The target was the transcription factor Pcc1.

Target sequence: MAADFPHSLSLAVPLPSPRLARVLARSLAVDKELSPFVRRSFSVSPQDADVLVIDYQAATARMLRVAVNGCMESLNLALHVCQELDTDSLEDIES

Starting minibinder sequence: PRVLLEMPLTLGKDGDTIDIVLVEDDDGKVYAEVDSKLAGGPGRPVVLVKKDGEVVFSFDYDKDFDDFSLSFDKEFIDLLIKLNNN

Here is the predicted structure of the unmutated complex.
């Protein structure tokens, strides 16, 4: 019941569409958290489908800081990949 | 000045919220501002825009710890702004 993860942070990232928010949430969730002292979840805000919600919990403030900054790097990569795939998919490559 | 991007951040301690806002001034220069909605307003967050355009948010997370900082690459920030300002 009582988790030893007293440090937490939630970031709301606005995105241009609900589809992108869902794709990013799923993409980020595929990567496994390597540390037993960090927990995380990725979701679409129930109040705003265009908003990706990133939740982190950690055993210490230092662990929270390191983990969340690592997530920002992963989010950057995931966002660029999604944009490149959407561009390829959305462009008339022609059929 | 106009707002380019707004990202709310919530800290688990008391549910404090920091609103991270990127603004473009009349000269087209981008600055970061922080609109804090912390209870009482203290623990003031600070935003540093580095020379290479990296944005670093720094705030007092806890009295007994060093500043908590989040770092966002310029490329990430630029992409979010582009996507949200189509």
């Amino acid at each position: 019941m009582a988790a030893d993860f007293p440090h937490s942070l939630s970031l709301a990232v606005p995105l241009p569409s609900p589809r992108l928010a869902r794709v990013l949430a799923r993409s980020l969730a595929v990567d496994k958290e390597l540390s037993p002292f960090v927990r995380r979840s990725f979701s679409v805000s129930p109040q705003d489908a265009d908003v990706l919600v990133i939740d982190y919990q950690a055993a210490t403030a230092r662990m929270l800081r390191v983990a969340v900054n690592g997530c920002m790097e992963s989010l950057n990569l995931a966002l660029h990949v999604c944009q490149e795939l959407d561009t390829d998919s959305l462009e008339d490559i022609e059929s | 000045p106009r707002v380019l991007l707004e990202m709310p951040l919530t800290l688990g301690k008391d549910g404090d919220t920091i609103d991270i806002v990127l603004v473009e001034d009349d000269d087209g220069k981008v600055y970061a501002e922080v609109d804090s909605k912390l209870a009482g307003g203290p623990g003031r967050p600070v935003v540093l825009v580095k020379k290479d355009g990296e944005v670093v948010f720094s705030f007092d997370y806890d009295k007994d710890f060093d500043d908590f900082s989040l770092s966002f690459d310029k490329e990430f920030i630029d992409l979010l702004i582009k996507l949200n300002n189509n």

All structures and outcomes were computed rather than measured, with each effect judged by comparing predicted interfaces.

## Variant 1: Leu79 and Asn84

With phenylalanine in place of Leu79 and leucine in place of Asn84, the binder was predicted to bind far worse than the starting design, which remained the current lead. On the binder's helix, Leu79 had rested against target Leu79 and His80, while Asn84 had hydrogen-bonded to the backbone of target Pro14. A leucine side chain cannot make that bond, but no reliable pose emerged, and neither substitution could be singled out.

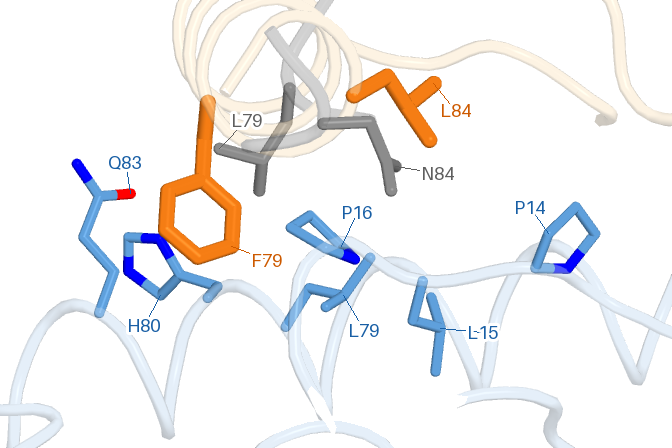
Phenylalanine in place of Leu79 and leucine in place of Asn84 (old side chains gray, new orange), near target Pro14, Leu15, Leu79 and His80 (blue). The close-ups each come from a single predicted structure, whose polar contacts are dashed; a bond that most other predictions lack is treated as absent in the text.

## Variant 2: Leu70 and Lys82

Phenylalanine in place of Leu70, with serine in place of Lys82, was expected to weaken binding greatly. Binder Leu70 had packed against target Val68, whereas Lys82 had only grazed target Gln83. The ring may have been too bulky, though the variant could not be placed with confidence.

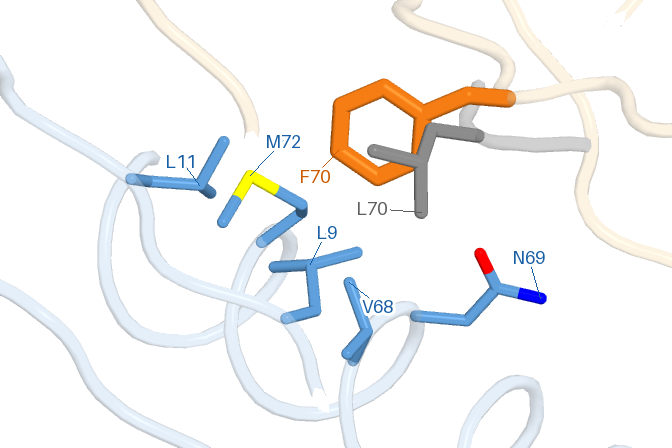
Phenylalanine in place of Leu70, near target Val68, Asn69 and Met72.

## Variant 3: Leu79

With glutamate in place of Leu79, predicted affinity was far lower than the current lead's. No dependable pose was found. A likely reason was the cost of burying a charge against target Leu79, where two leucines had met before.

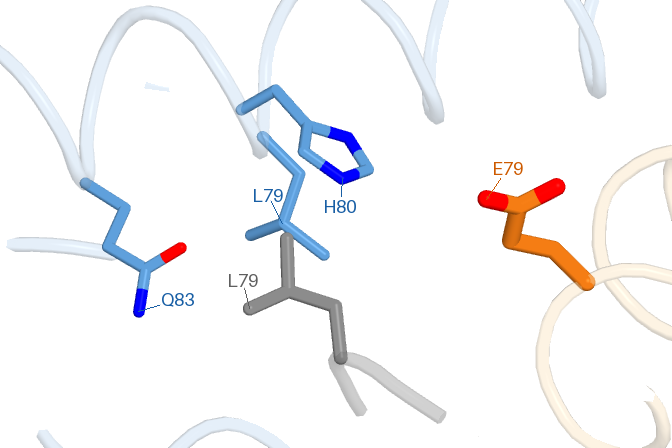
Glutamate in place of Leu79, laid onto the earlier pose beside target Leu79, His80 and Gln83.

## Variant 4: Pro8 and Leu79

Introducing asparagine in place of Pro8 and isoleucine in place of Leu79 raised predicted binding sharply, and this variant became the current lead. Binder Ile79 kept the contacts with target Leu79 and His80 and also reached target Gln83.

The pose shifted as the binder's first strand slid two residues along its partner. Target Ala12 now paired backbones with binder Glu6 instead of Pro8, target Ser10 with binder Asn8, and target Ser8 with binder Thr10. Proline lacks a backbone amide hydrogen, so replacing it may have allowed the new pairing, although neither substitution was tested alone.

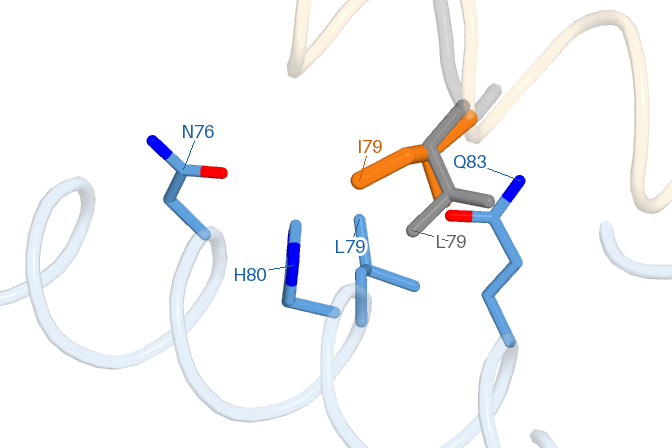
Isoleucine in place of Leu79, near target Asn76, Leu79, His80 and Gln83.

## Variant 5: Asp73 and Asn84

The computed effect of alanine in place of Asp73 and glutamate in place of Asn84 was much weaker binding. Binder Asp73 had only brushed target Asn76, but Asn84 had bonded to the backbone of target Pro14 and touched target Leu15. Neither replacement held a steady contact. Glutamate's inability to donate that hydrogen bond may have contributed.

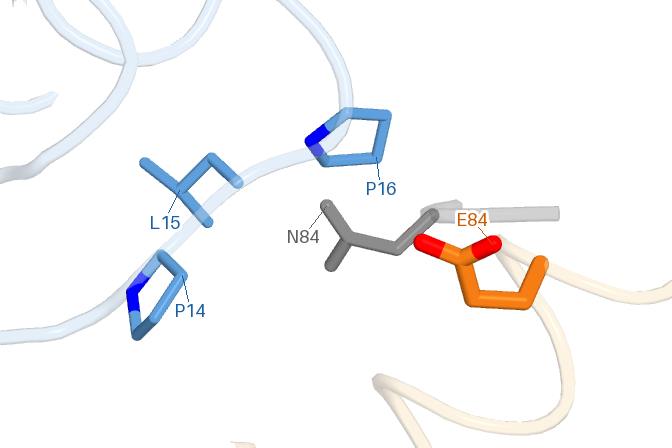
Glutamate in place of Asn84, near target Pro14, Leu15 and Pro16.

## Variant 6: Glu6

Phenylalanine in place of Glu6 roughly matched the current lead in predicted binding and was not kept. The backbone bond to target Ala12 survived and the ring settled against that residue, while binder Ile79 lost touch with target Gln83. This position seemed to work mainly through its backbone.

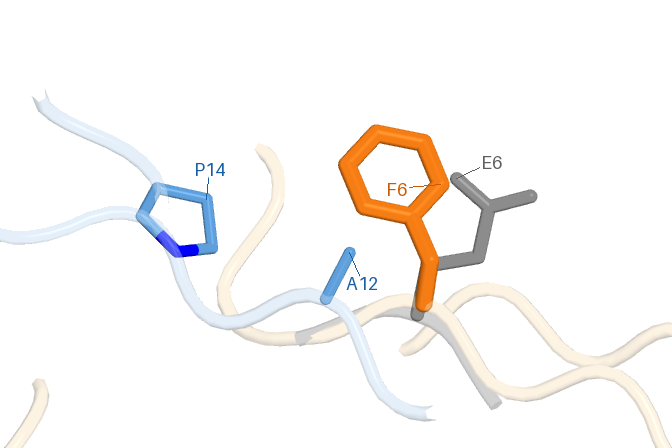
Phenylalanine in place of Glu6, near target Ala12 and Pro14.

## Variant 7: Leu5 and Leu9

The variant with phenylalanine in place of Leu5 and lysine in place of Leu9 was predicted to bind far worse. Binder Leu5 had lain against target Leu11 and Val13, and binder Leu9 against the target's own Leu9. Extra bulk or charge could have disrupted this hydrophobic seam, but the pose was too uncertain to tell.

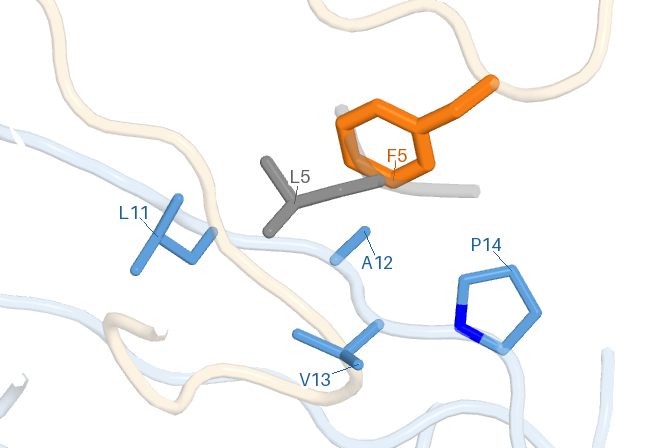
Phenylalanine in place of Leu5, laid onto the earlier pose beside target Leu11 and Val13.

## Variant 8: Leu70 and Leu83

Arginine in place of Leu70, with tyrosine in place of Leu83, was expected to weaken binding severely. Binder Tyr83 kept the contact with target Pro16 and added target Leu20, Leu79 and Gln83. However, binder Arg70 lost leucine's contact with target Val68, and binder Phe68 left target Leu9 and Leu64. Those hydrophobic losses plausibly outweighed the tyrosine's gains.

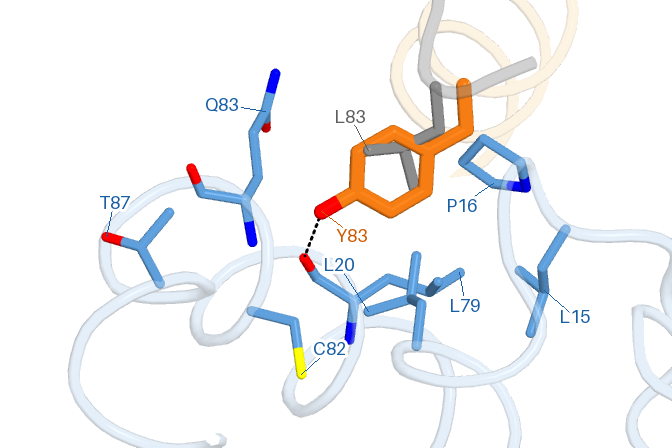
Tyrosine in place of Leu83, near target Pro16, Leu20, Leu79 and Gln83.

## Variant 9: Gly12 and Phe72

With isoleucine in place of Gly12 and tyrosine in place of Phe72, modelled affinity was far lower. The backbone of binder Gly12 had bonded to target Pro6 and His7, and binder Phe72 had leaned on target Met72. The loop may have needed glycine's flexibility, or the new hydroxyl may have fitted poorly; no trustworthy pose settled the question.

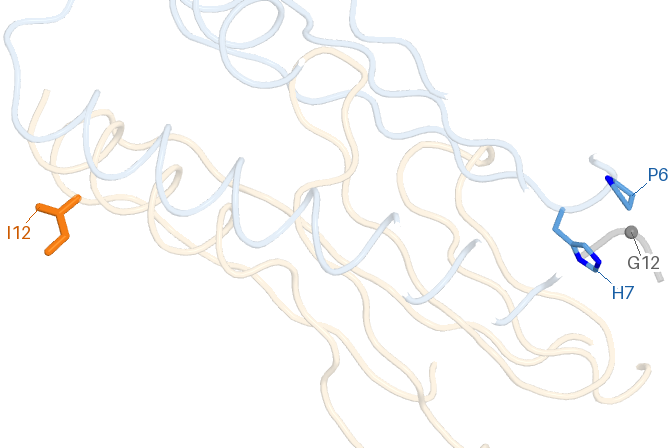
Isoleucine in place of Gly12, laid onto the earlier pose beside target Pro6 and His7.

## Variant 10: Phe68

Introducing lysine in place of Phe68 lowered predicted binding sharply. From the binder's sixth strand, the ring had nestled against target Leu9, Leu64 and Arg65, whereas lysine made no lasting contact. The salt bridge from binder Asp67 to target Arg65 also disappeared. A positive charge probably suited neither the leucines nor the arginine.

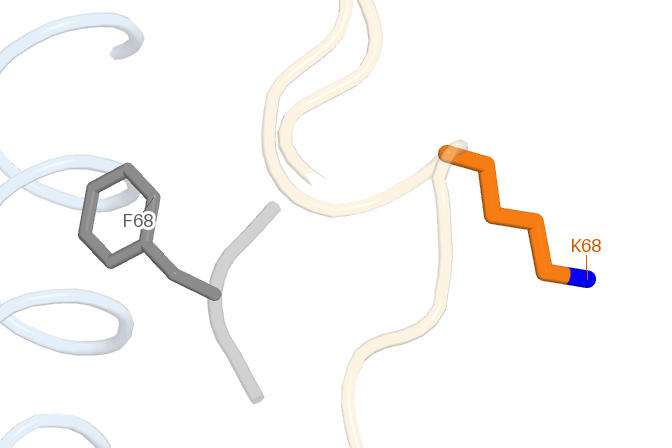
Lysine in place of Phe68, with the old binder laid onto the new pose and no target residues drawn.

## Variant 11: Lys13

Tyrosine in place of Lys13 left computed binding about as it was, and the current lead stood. In this binder loop, lysine had skimmed target His7, while tyrosine lay against target Pro6. Binder Asp67 lost its salt bridge, suggesting that this link was dispensable.

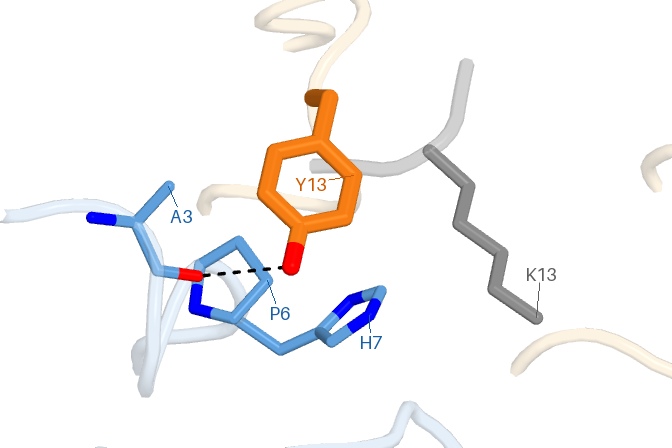
Tyrosine in place of Lys13, near target Ala3, Pro6 and His7.

## Variant 12: Asn8 and Phe76

Leucine in place of Asn8 and serine in place of Phe76 left the current lead the far better predicted binder. Binder Asn8 had paired with target Ser10 through its backbone, and Phe76, on the binder's helix, had covered target Met72, Leu75, Asn76 and Leu79. Small, polar serine probably could not fill that space, though the pose was unreliable and the leucine may also have mattered.

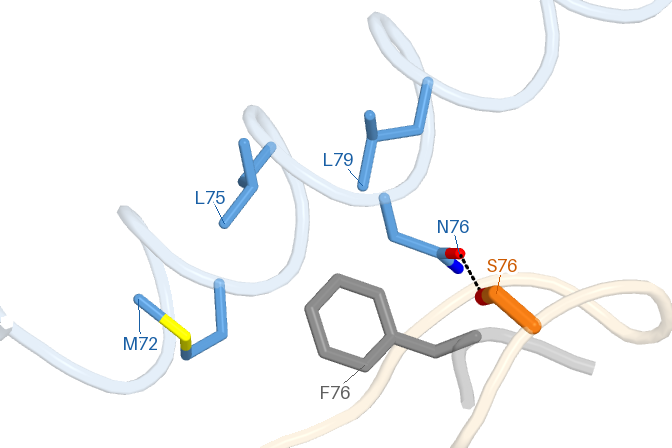
Serine in place of Phe76, near target Met72, Leu75, Asn76 and Leu79.

## Variant 13: Asp67 and Phe68

With proline in place of Asp67 and leucine in place of Phe68, the variant was predicted to bind worse. Proline gave up the salt bridge to target Arg65. Leucine still touched that arginine but missed target Leu9 and Leu64. The setback was milder than with lysine at binder position 68, perhaps because a smaller hydrophobic group partly stood in for the ring.

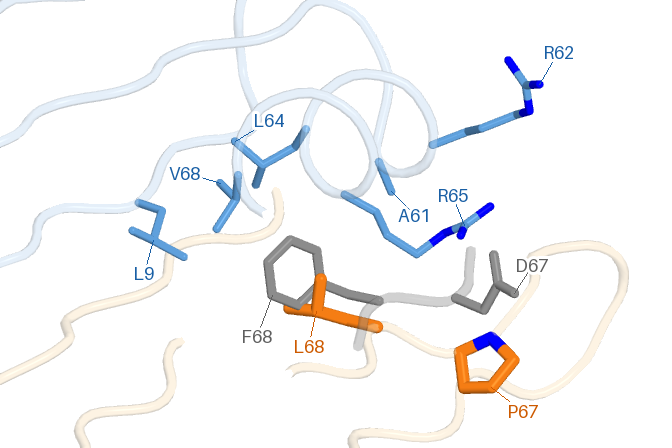
Proline in place of Asp67 and leucine in place of Phe68, near target Leu9, Leu64 and Arg65.

## Variant 14: Leu5 and Glu6

Aspartate in place of Leu5, with glutamine in place of Glu6, was expected to weaken binding greatly. The pose moved, and these binder positions lost their contacts with target Leu11, Ala12 and Val13. Binder Asn8 also came unpaired from target Ser10. Since position 6 had tolerated phenylalanine, the charge at hydrophobic position 5 was the likelier cause.

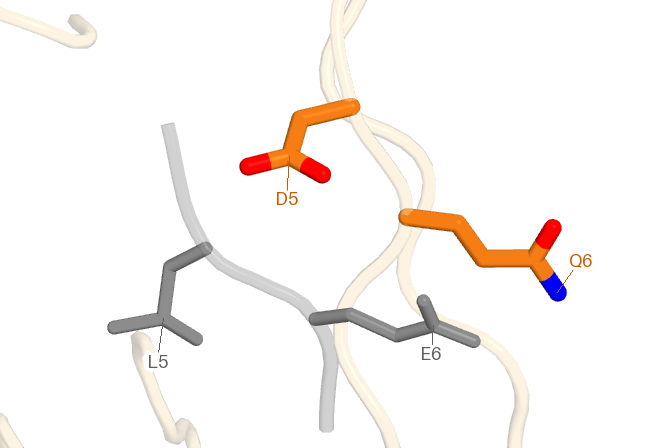
Aspartate in place of Leu5 and glutamine in place of Glu6, with the old binder laid onto the new pose and no target residues drawn.

## Variant 15: Phe68

With arginine in place of Phe68, predicted affinity was far lower. The new side chain lost target Leu9 and Leu64 and scarcely reached target Arg65, and binder Ser69 lost its backbone bond to target Asn69. As with lysine, the patch appeared to reject a positive charge.

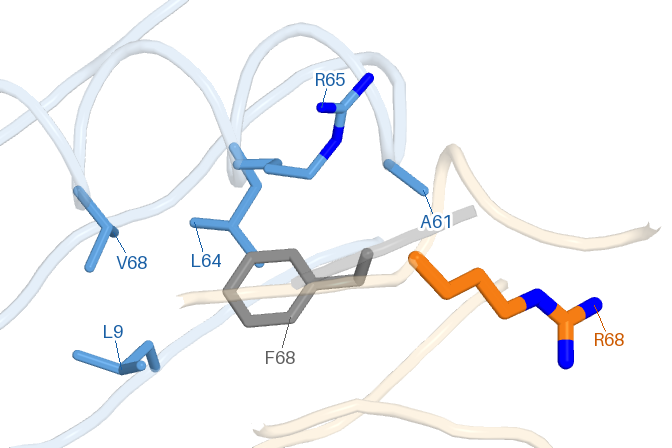
Arginine in place of Phe68, near target Leu9, Leu64, Arg65 and Val68.

## Variant 16: Met7

Introducing isoleucine in place of Met7 raised predicted binding, making this variant the current lead. Methionine had touched target Leu9 and Leu11, while isoleucine touched only the former, and binder Leu70 lost target Val68. The contacts therefore did not explain the gain. Beta-branched residues favor strands, so isoleucine may have steadied the binder's pairing edge.

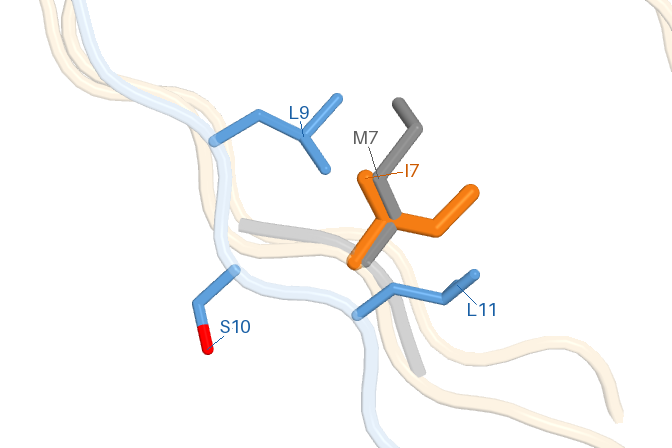
Isoleucine in place of Met7, near target Leu9, Ser10 and Leu11.

## Variant 17: Asp67 and Phe72

Glutamate in place of Asp67 and valine in place of Phe72 left modelled binding about the same, and neither was kept. Glutamate traded the salt bridge for glancing contacts with target Ala61, Arg62 and Arg65. Valine still met target Met72, suggesting that a smaller hydrophobic residue sufficed there.

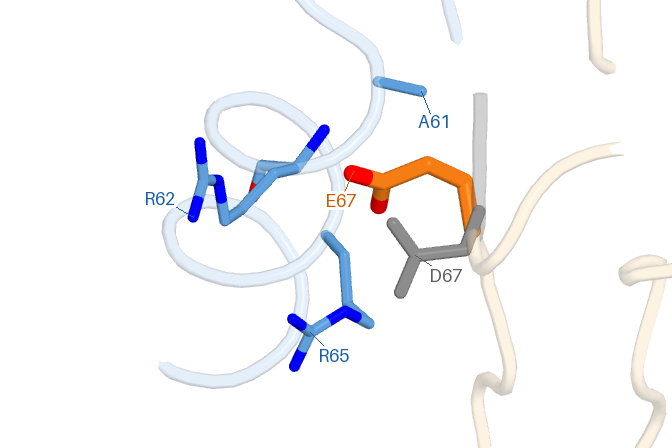
Glutamate in place of Asp67, near target Ala61, Arg62 and Arg65.

## Variant 18: Ile7 and Glu75

Glutamate in place of Ile7 and lysine in place of Glu75 left the current lead far ahead in predicted binding. Binder Ile7 had sat against target Leu9, and Glu75, on the binder's helix, had hydrogen-bonded to target His80. Charging the first site or reversing the charge at the second could each have hurt, and no convincing pose emerged.

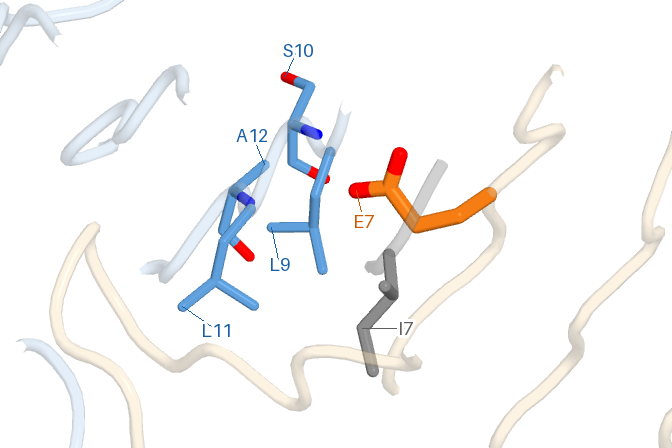
Glutamate in place of Ile7, laid onto the earlier pose beside target Leu9 and Leu11.

## The final design

Variant 16 was the best overall, predicted to bind far better than the start and with a confidently modelled interface. It carried isoleucine in place of Met7, asparagine in place of Pro8 and isoleucine in place of Leu79.

Final sequence: PRVLLEINLTLGKDGDTIDIVLVEDDDGKVYAEVDSKLAGGPGRPVVLVKKDGEVVFSFDYDKDFDDFSLSFDKEFIDILIKLNNN

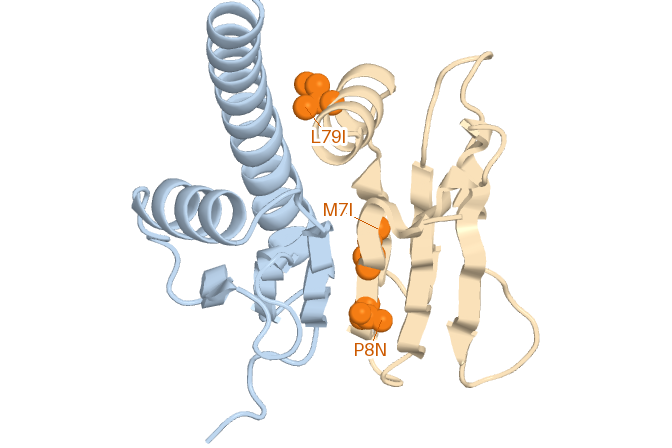
The final complex, with the target pale blue, the binder pale orange and the side chains that differ from the start as orange spheres.

## What Pcc1 wants from a binder

The predictions favored a binder strand whose positions 6, 8 and 10 paired backbones with target Ala12, Ser10 and Ser8. Between them, hydrophobic binder residues Leu5, Ile7 and Leu9 covered target Leu9 and Leu11. The clearest side-chain preference was for phenylalanine at binder position 68, against target Leu9, Leu64 and Arg65.

On the binder's helix, the favored design set hydrophobic Phe76, Ile79 and Leu80 around target Leu79. Binder Glu75 hydrogen-bonded to target His80, and binder Asn84 to the backbone of target Pro14, though much of the evidence here came from paired substitutions. Binder positions 6, 13, 67 and 72 each tolerated at least one alternative side chain.

Above all, the predictions argued against charge at hydrophobic contacts: directly for lysine or arginine at binder position 68 and glutamate at 79, and more tentatively at 5, 7, 9 and 70. They also disfavored variants that shrank binder Phe76 or replaced binder Gly12 or Asn84.